Designing a nanobody against a Pseudomonas exonuclease

Target exonuclease: MVQNLIDKTGADEALLVFSDKVNWRKAVLPTYKHNRSKTVQPLLRSHLTAWAQETFPSISKPTLEGDDVCGILLTRARKFGEEIVVASIDKDFKTVPGHHYNFNTDTFFEVTEEEADYWHLYQTLMGDTTDGYSGCPGVGPVAAKRLLDKSPTWGTVVAAFDKAGLCEEEALVQARVARILRASDYDFKNQQVKLWTP

Starting nanobody: QVQLQESGGGLVEAGGSLRLSCLGSGLTSRFLFNGWFRQAPGKEREFVASISWSGGGTNYADSVKGRFTISRDNAKNTVYLQMSSLKPEDTAVYYCAGLDTELNEVWGQGTQVTVSS

A model of the two together, with the target as the first chain:
């Protein structure tokens, strides 16, 4: 599989990225991914992971999800003039600017910073109940898209939360946990997440 | 503790050549990428060139394309910048930097390059 991704993308190298067992989002919202913590991982899956790590270089970063590491690397590479492709089936990566490859659909796509910012606000409104963050009550996909297509700003998100009886601070919690980290969200010197601010 | 140290800077006449070296030490991880940056007096630091760990992925700022070549020798933990056809505009402090597989961003102290006309 990894060699197939290298061949499909034309990349010179591959880096395996894994989630840490500790997740910084749980300090922001304790319900984040609570349901996933009850899932038993099969032993065979752990063995396959260990074999992959022996074959290819890998990274996991304390307190970060694998998606966060990918987002940080994808956006930091531009400072170095480097082009990286994130290979993932996770639809949430349209919230991260850069080059992407969905190996489930065999599709390459590029996300601009403006597009990524739009989808970050969209995901803030929608939430993800499977991941334990609810978004804005009463706002579904049609309403979220309508609101943001008209005005893709933080003020639009805050107004929607206000209409639902929630304050900006509650909207900010949702935006922070919905944020796949970019390089601008990480303090490389202190090795710490910088919580998103509008 | 990973460190980067530049060497090879100095005074050179316009049209001349110079090779900068960036030696890494304290490595328990590998760099995903290394780069050279420069800062002229009164200007912001700017990207010059970058290289992936394998050496196959290289990139250059437009202002140096065709004149500068980045390379690496992983056995020596060293990244090089071969500068040719130097111009007075290339006068700057040159910094090497790297981002490793543990998300450490490491910068050297810098080396002065001065190109006289």
């Amino acid at each position: 599989m990894v060699q197939n991704l290298i061949d499909k993308t034309g990349a010179d190298e591959a880096l395996l990225v894994f989630s840490d067992k500790v997740n910084w989002r749980k300090a922001v919202l304790p319900t984040y991914k609570h349901n996933r913590s009850k899932t038993v991982q099969p032993l065979l899956r752990s063995h396959l992971t260990a074999w992959a790590q022996e074959t290819f270089p890998s990274i996991s970063k304390p307190t970060l999800e694998g998606d966060d590491v990918c987002g940080i690397l994808l956006t930091r590479a531009r400072k170095f003039g480097e082009e990286i492709v994130v290979a993932s089936i996770d639809k949430d990566f349209k919230t991260v600017p850069g080059h992407h490859y969905n190996f489930n659909t065999d599709t390459f796509f590029e996300v601009t910073e403006e597009e990524a910012d739009y989808w970050h606000l969209y995901q803030t409104l929608m939430g993800d109940t499977t991941d334990g963050y609810s978004g804005c009550p009463g706002v579904g996909p049609v309403a979220a898209k309508r609101l943001l297509d008209k005005s893709p700003t933080w003020g639009t998100v805050v107004a929607a939360f206000d209409k639902a009886g929630l304050c900006e601070e509650e909207a900010l919690v949702q935006a922070r946990v919905a944020r796949i980290l970019r390089a601008s969200d990480y303090d490389f010197k202190n090795q710490q997440v910088k919580l998103w601010t509008p | 503790q990973v460190q980067l140290q530049e060497s090879g800077g100095g005074l050179v006449e316009a049209g001349g050549s110079l090779r900068l070296s960036c030696l890494g030490s304290g490595l328990t991880s590998r760099f995903l990428f290394n780069g050279w940056f420069r800062q002229a007096p009164g200007k912001e630091r700017e990207f010059v060139a970058s290289i992936s760990w394998s050496g196959g992925g290289t990139n250059y700022a437009d202002s140096v394309k065709g004149r500068f070549t980045i390379s690496r020798d992983n056995a020596k933990n060293t990244v090089y910048l071969q500068m040719s056809s130097l111009k007075p505009e290339d006068t700057a402090v040159y910094y090497c930097a790297g981002l490793d597989t543990e998300l450490n961003e490491v910068w050297g102290q810098g080396t002065q390059v001065t190109v006289s006309s």

The target site combined a helical stretch, including Leu73, Arg76, Lys79 and Phe80, with loops bearing acidic Asp12, Glu13 and Glu82 and nonpolar Leu15, Pro57 and Phe188. All structures and binding effects were predicted from computer-built interfaces, not measured. Each step swapped binder residues in the baseline, the best design so far.

1. Asn59 to His, Ala97 to Trp and Thr101 to Leu came first. The old residues had, respectively, hydrogen-bonded to the backbone of target Gly81, rested on Phe80 and grazed Ile59. Predicted affinity decreased sharply. No reliable binding arrangement emerged, though tryptophan may have crowded target Phe80.

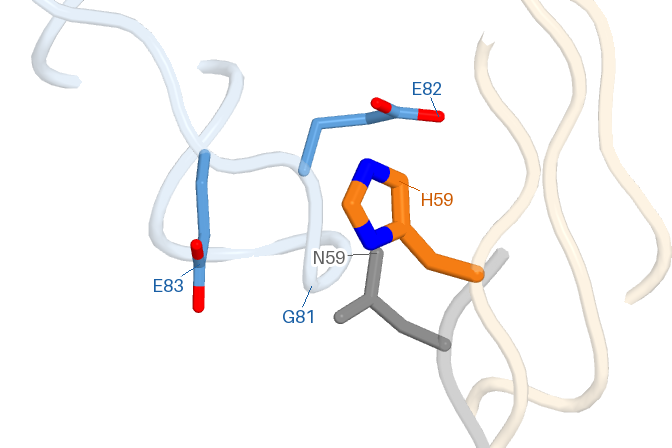
Asn59 to His near target Gly81, Glu82 and Glu83, with the old side chain gray, the new one orange and target residues blue. Dashes in these pictures mark polar contacts in a single prediction; a bond that most other predictions lack is treated as absent in the text.

2. Arg30 to Phe and Ala97 to Leu replaced residues lying against target Pro57 and Phe80. A large decrease in predicted affinity followed. The binder could not be placed reliably, and extra bulk at 97 was again a possible cause.

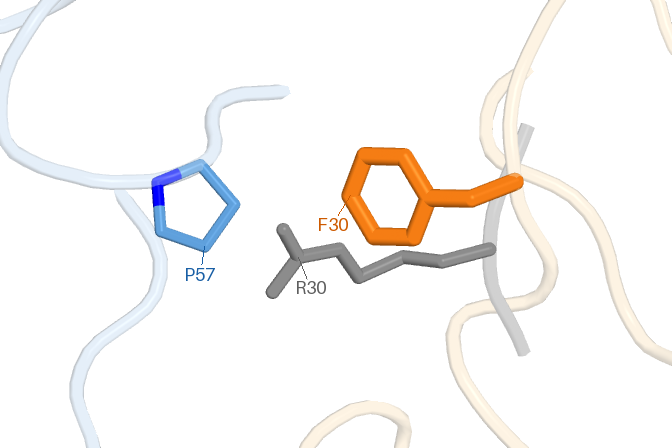
Arg30 to Phe beside target Pro57.

3. This step combined Leu32 to Asp, Gly57 to Ile and Glu105 to Asp. Leucine had touched target Leu15 and Leu73, glycine's backbone had bonded to Asp12, and glutamate had formed salt bridges with Arg76 and Lys79. Predicted affinity fell steeply. The new contacts were uncertain, but burying a charge against leucines is usually costly.

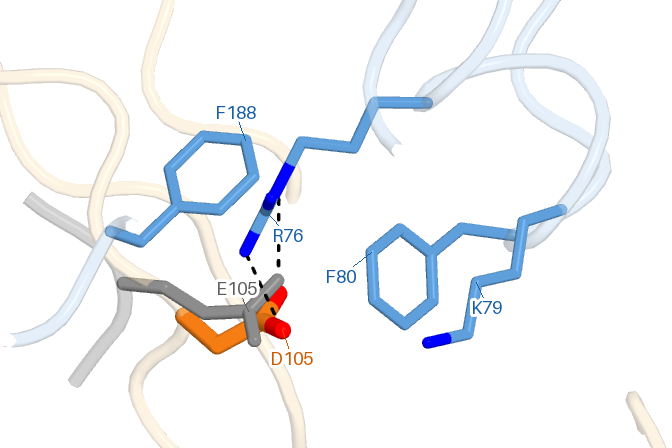
Glu105 to Asp near target Arg76, Lys79 and Phe188.

4. Gly57 to Ile and Gly98 to Asp, beside target Asp12 and Phe80, accompanied Leu103 to Ile. That leucine had nestled among target Ile59, Lys61, Ile72, Leu73 and Tyr186. Predicted affinity decreased greatly, leaving no dependable structure. A buried charge or altered branching could have disturbed the fit.

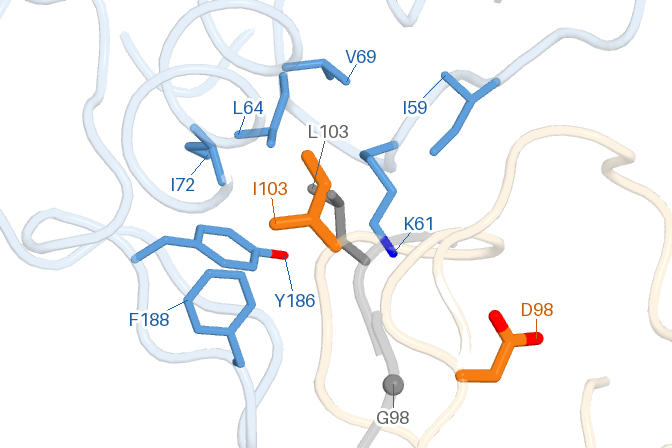
Leu103 to Ile and Gly98 to Asp, with target Ile59, Lys61, Ile72 and Tyr186.

5. The swaps were Phe33 to Met, Ala97 to Val and Leu103 to Arg. Phenylalanine had contacted target Ala77, Phe80, Glu82 and Ile84, alanine had met Phe80, and leucine had occupied its largely nonpolar pocket. Predicted affinity decreased. Met33 kept only target Glu82, while Val97 still met Phe80. Arg103 bonded to the target's helical backbone and paired with Glu82, but approached positively charged Arg78. Lost nonpolar packing probably outweighed the new bonds.

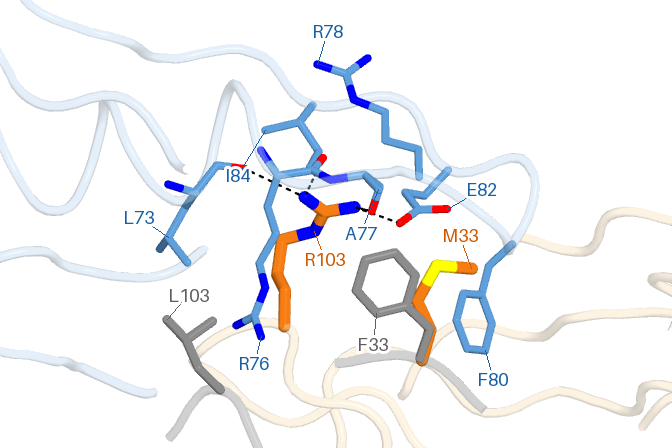
Leu103 to Arg and Phe33 to Met near target Leu73, Arg78 and Glu82, with the old binder overlaid on the new pose.

6. Leu32 to Phe came with Gly35 to Phe and Ser50 to Asn. Leucine had touched target Leu15 and Leu73, glycine had skimmed Phe80, and serine had bonded to Glu82 and the Phe80 backbone. The decrease in predicted affinity was large. Placement was uncertain, perhaps because the added rings lacked room.

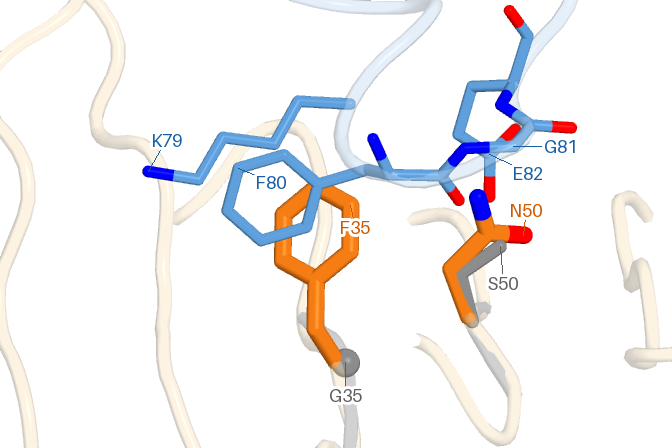
Ser50 to Asn and Gly35 to Phe near target Phe80 and Glu82, with the variant overlaid on the earlier pose.

7. Next came Ile51 to Tyr, Gly56 to Tyr and Glu105 to Trp. Isoleucine's backbone had bonded to target Glu82, glycine had brushed Asp12, and glutamate had paired with Arg76 and Lys79. Predicted affinity dropped heavily. No trustworthy complex resulted, but removing the charge behind those salt bridges plausibly contributed.

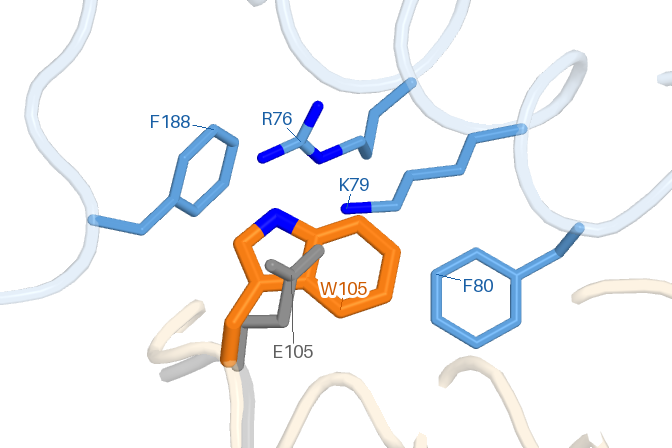
Glu105 to Trp near target Arg76 and Lys79, with the variant overlaid on the earlier pose.

8. Leu32 to Pro, Ser54 to Gly and Asn59 to Tyr altered the contact with target Leu15 and Leu73 and the hydrogen-bond partners of target Glu13 and Gly81. Predicted affinity decreased markedly, and the geometry was unresolved. Proline may have distorted its loop while the other swaps cost hydrogen bonds.

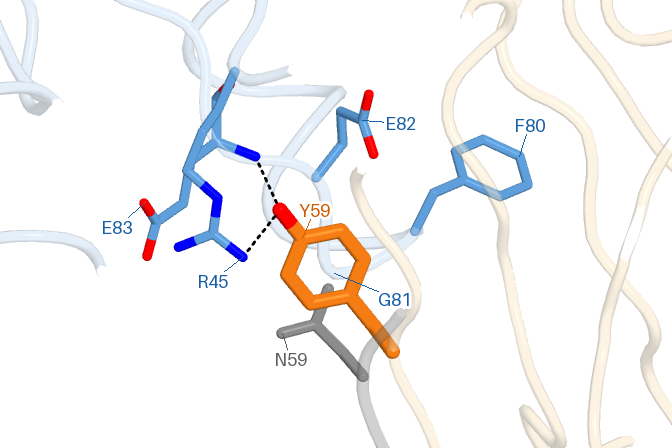
Asn59 to Tyr near target Phe80, Gly81 and Glu82.

9. Ile51 to Gly, Ala97 to Met and Leu103 to Trp changed residues touching target Glu82, Phe80 and the Ile72 pocket, respectively. Predicted affinity fell far below the baseline. Without a credible structure, overfilling at 97 or 103 remained only a guess.

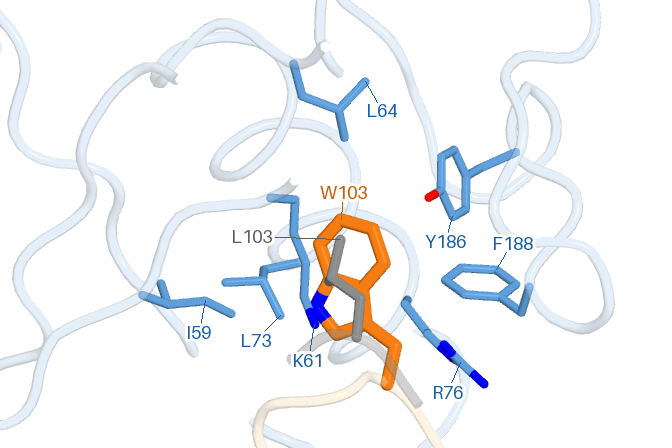
Leu103 to Trp among target Ile59, Leu73 and Tyr186.

10. Phe33 to Leu and Gly35 to Asp both bordered target Phe80, which the ring had pressed against and glycine had only grazed. Predicted affinity decreased strongly. Contacts could not be assigned, though a smaller side chain and a new charge seemed poor partners for an aromatic surface.

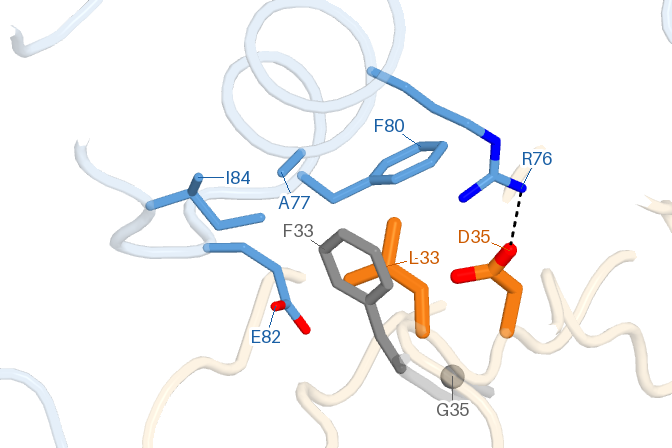
Phe33 to Leu and Gly35 to Asp near target Ala77, Phe80 and Ile84.

11. Phe33 to Tyr was paired with Ser52 to Asn. The ring had sat against target Ala77, Phe80, Glu82 and Ile84, and serine had bonded to Glu13. The result was a steep decrease in predicted affinity. No convincing arrangement explained it, although tyrosine's hydroxyl might have been hard to bury.

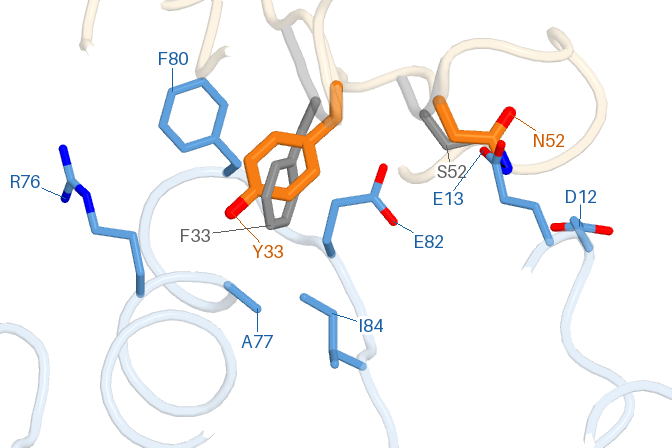
Phe33 to Tyr and Ser52 to Asn near target Glu13, Phe80 and Glu82.

12. Ser52 to Arg and Asn104 to Arg replaced hydrogen-bond partners of target Glu13 and Gln191. Predicted affinity increased, and both swaps entered the baseline. Arg52 formed salt bridges with target Asp12 and Glu82, whereas Arg104 only brushed Gln191. Target Glu82 also traded its hydrogen bond with binder Ser50 for one with Asn59. Matching the acidic patch with positive charge was the likeliest benefit, though neither swap was tested alone.

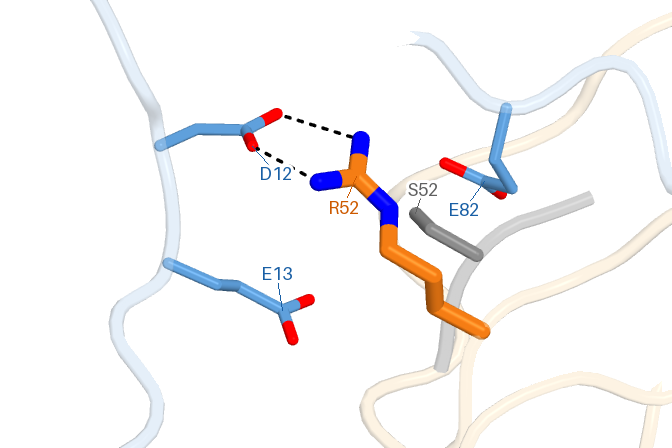
Ser52 to Arg among target Asp12, Glu13 and Glu82.

13. This step made Ser54 to Arg, Gly55 to Ser and Thr101 to Tyr. Serine had bonded to target Glu13, glycine had lacked a steady partner, and threonine had grazed target Ile59. Predicted affinity rose, so all were carried forward. Arg54 lay against target Pro57, Ser55 lightly touched Asp12 and Glu13, and Tyr101 covered Leu15 and Pro57. Binder Ser50 regained its bond to target Glu82. Broader packing may have helped, since Arg54 made no salt bridge.

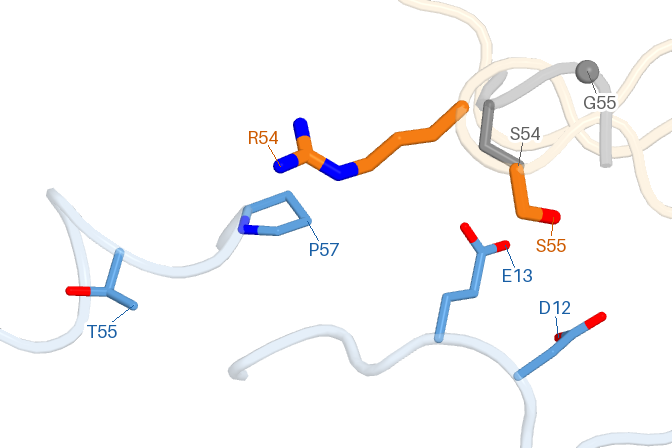
Ser54 to Arg and Gly55 to Ser near target Asp12, Glu13 and Pro57.

14. Asn34 to Phe and Gly98 to Ala, both at the fringe of target Phe80, joined Glu105 to Asp. Glutamate had bridged to target Arg76 and Lys79 and touched Phe188. Predicted affinity went down. Phe34 and Ala98 remained marginal contacts, while Asp105 kept target Arg76 and Phe188 but lost Lys79. The shorter acid probably could not reach both charges.

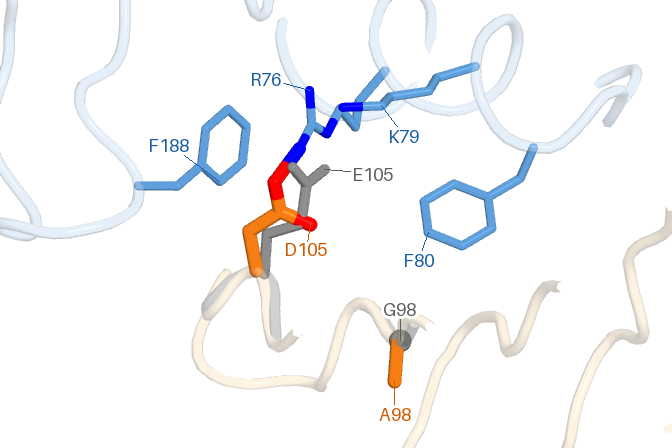
Glu105 to Asp and Gly98 to Ala near target Arg76, Lys79 and Phe80.

15. Phe33 to Asn came with Ser55 to Tyr and Gly98 to Val. The ring had contacted target Ala77, Phe80 and Glu82, serine had skimmed Asp12 and Glu13, and glycine had brushed Phe80. Predicted affinity decreased sharply. Asn33 retained only target Phe80, Tyr55 leaned on Asp12 and Glu13, and Val98 stayed peripheral. Binder Ser50 and Asn59 lost their bonds to target Glu82. New packing apparently could not replace those bonds and the ring at 33.

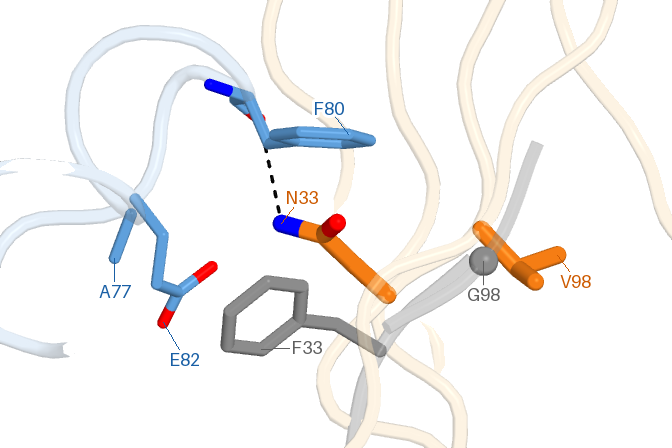
Phe33 to Asn and Gly98 to Val near target Ala77, Phe80 and Glu82.

16. The swaps were Leu32 to Ile, Trp53 to Leu and Leu99 to Ile. In the baseline, Leu32 touched target Leu15, Trp53 had no stable contact, and Leu99 met target Phe80 and Phe188. Predicted affinity increased, and the swaps were kept. Ile32 added target Leu73 and Ile99 added Arg76, restoring contacts seen at the start. Binder Ser55 gained a hydrogen bond to target Asp12, although Arg52 lost a salt bridge to Glu13. Subtle repacking was a plausible cause, but no swap could be credited alone.

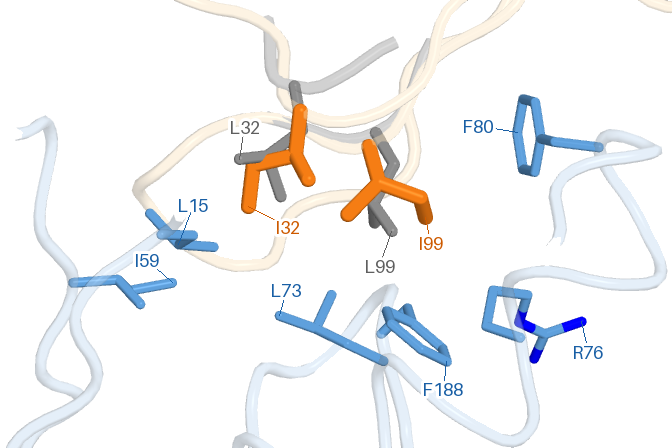
Leu99 to Ile and Leu32 to Ile near target Leu15, Leu73, Arg76 and Phe80.

The best design carried the swaps from steps 12, 13 and 16. Its predicted affinity was far above that of the start, and its interface was modelled with confidence.

Final nanobody: QVQLQESGGGLVEAGGSLRLSCLGSGLTSRFIFNGWFRQAPGKEREFVASIRLRSGGTNYADSVKGRFTISRDNAKNTVYLQMSSLKPEDTAVYYCAGIDYELREVWGQGTQVTVSS

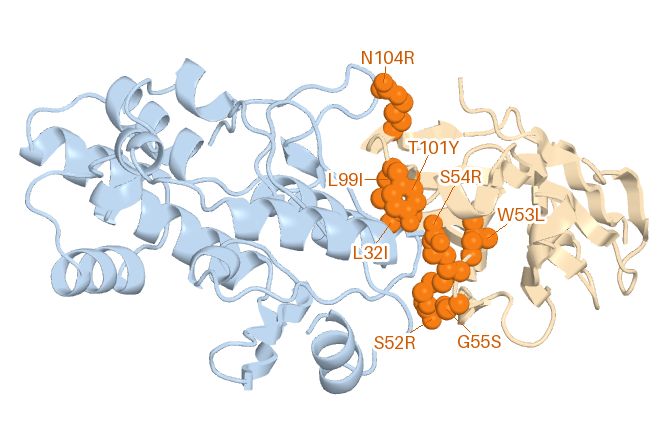
The final complex, with the target pale blue, the binder pale orange and side chains that differ from the start as orange spheres.

The predictions favored a nonpolar core, with binder Phe33, Phe37, Phe47, Ala97 and Ile99 around target Phe80, Leu103 in the pocket by target Ile72, and Ile32 and Tyr101 over target Leu15. Around it they favored complementary charges: Arg52 facing target Asp12 and Glu82, and Glu105 reaching target Arg76 and Lys79. Small polar side chains at binder positions 50, 55 and 59 supplied hydrogen bonds.

They disfavored designs that replaced binder Phe33, Leu103 or Glu105, enlarged Gly35, Gly57, Ala97 or Gly98, or put aspartate, proline or phenylalanine at 32. Because the swaps always came in groups, each of these preferences remained an inference.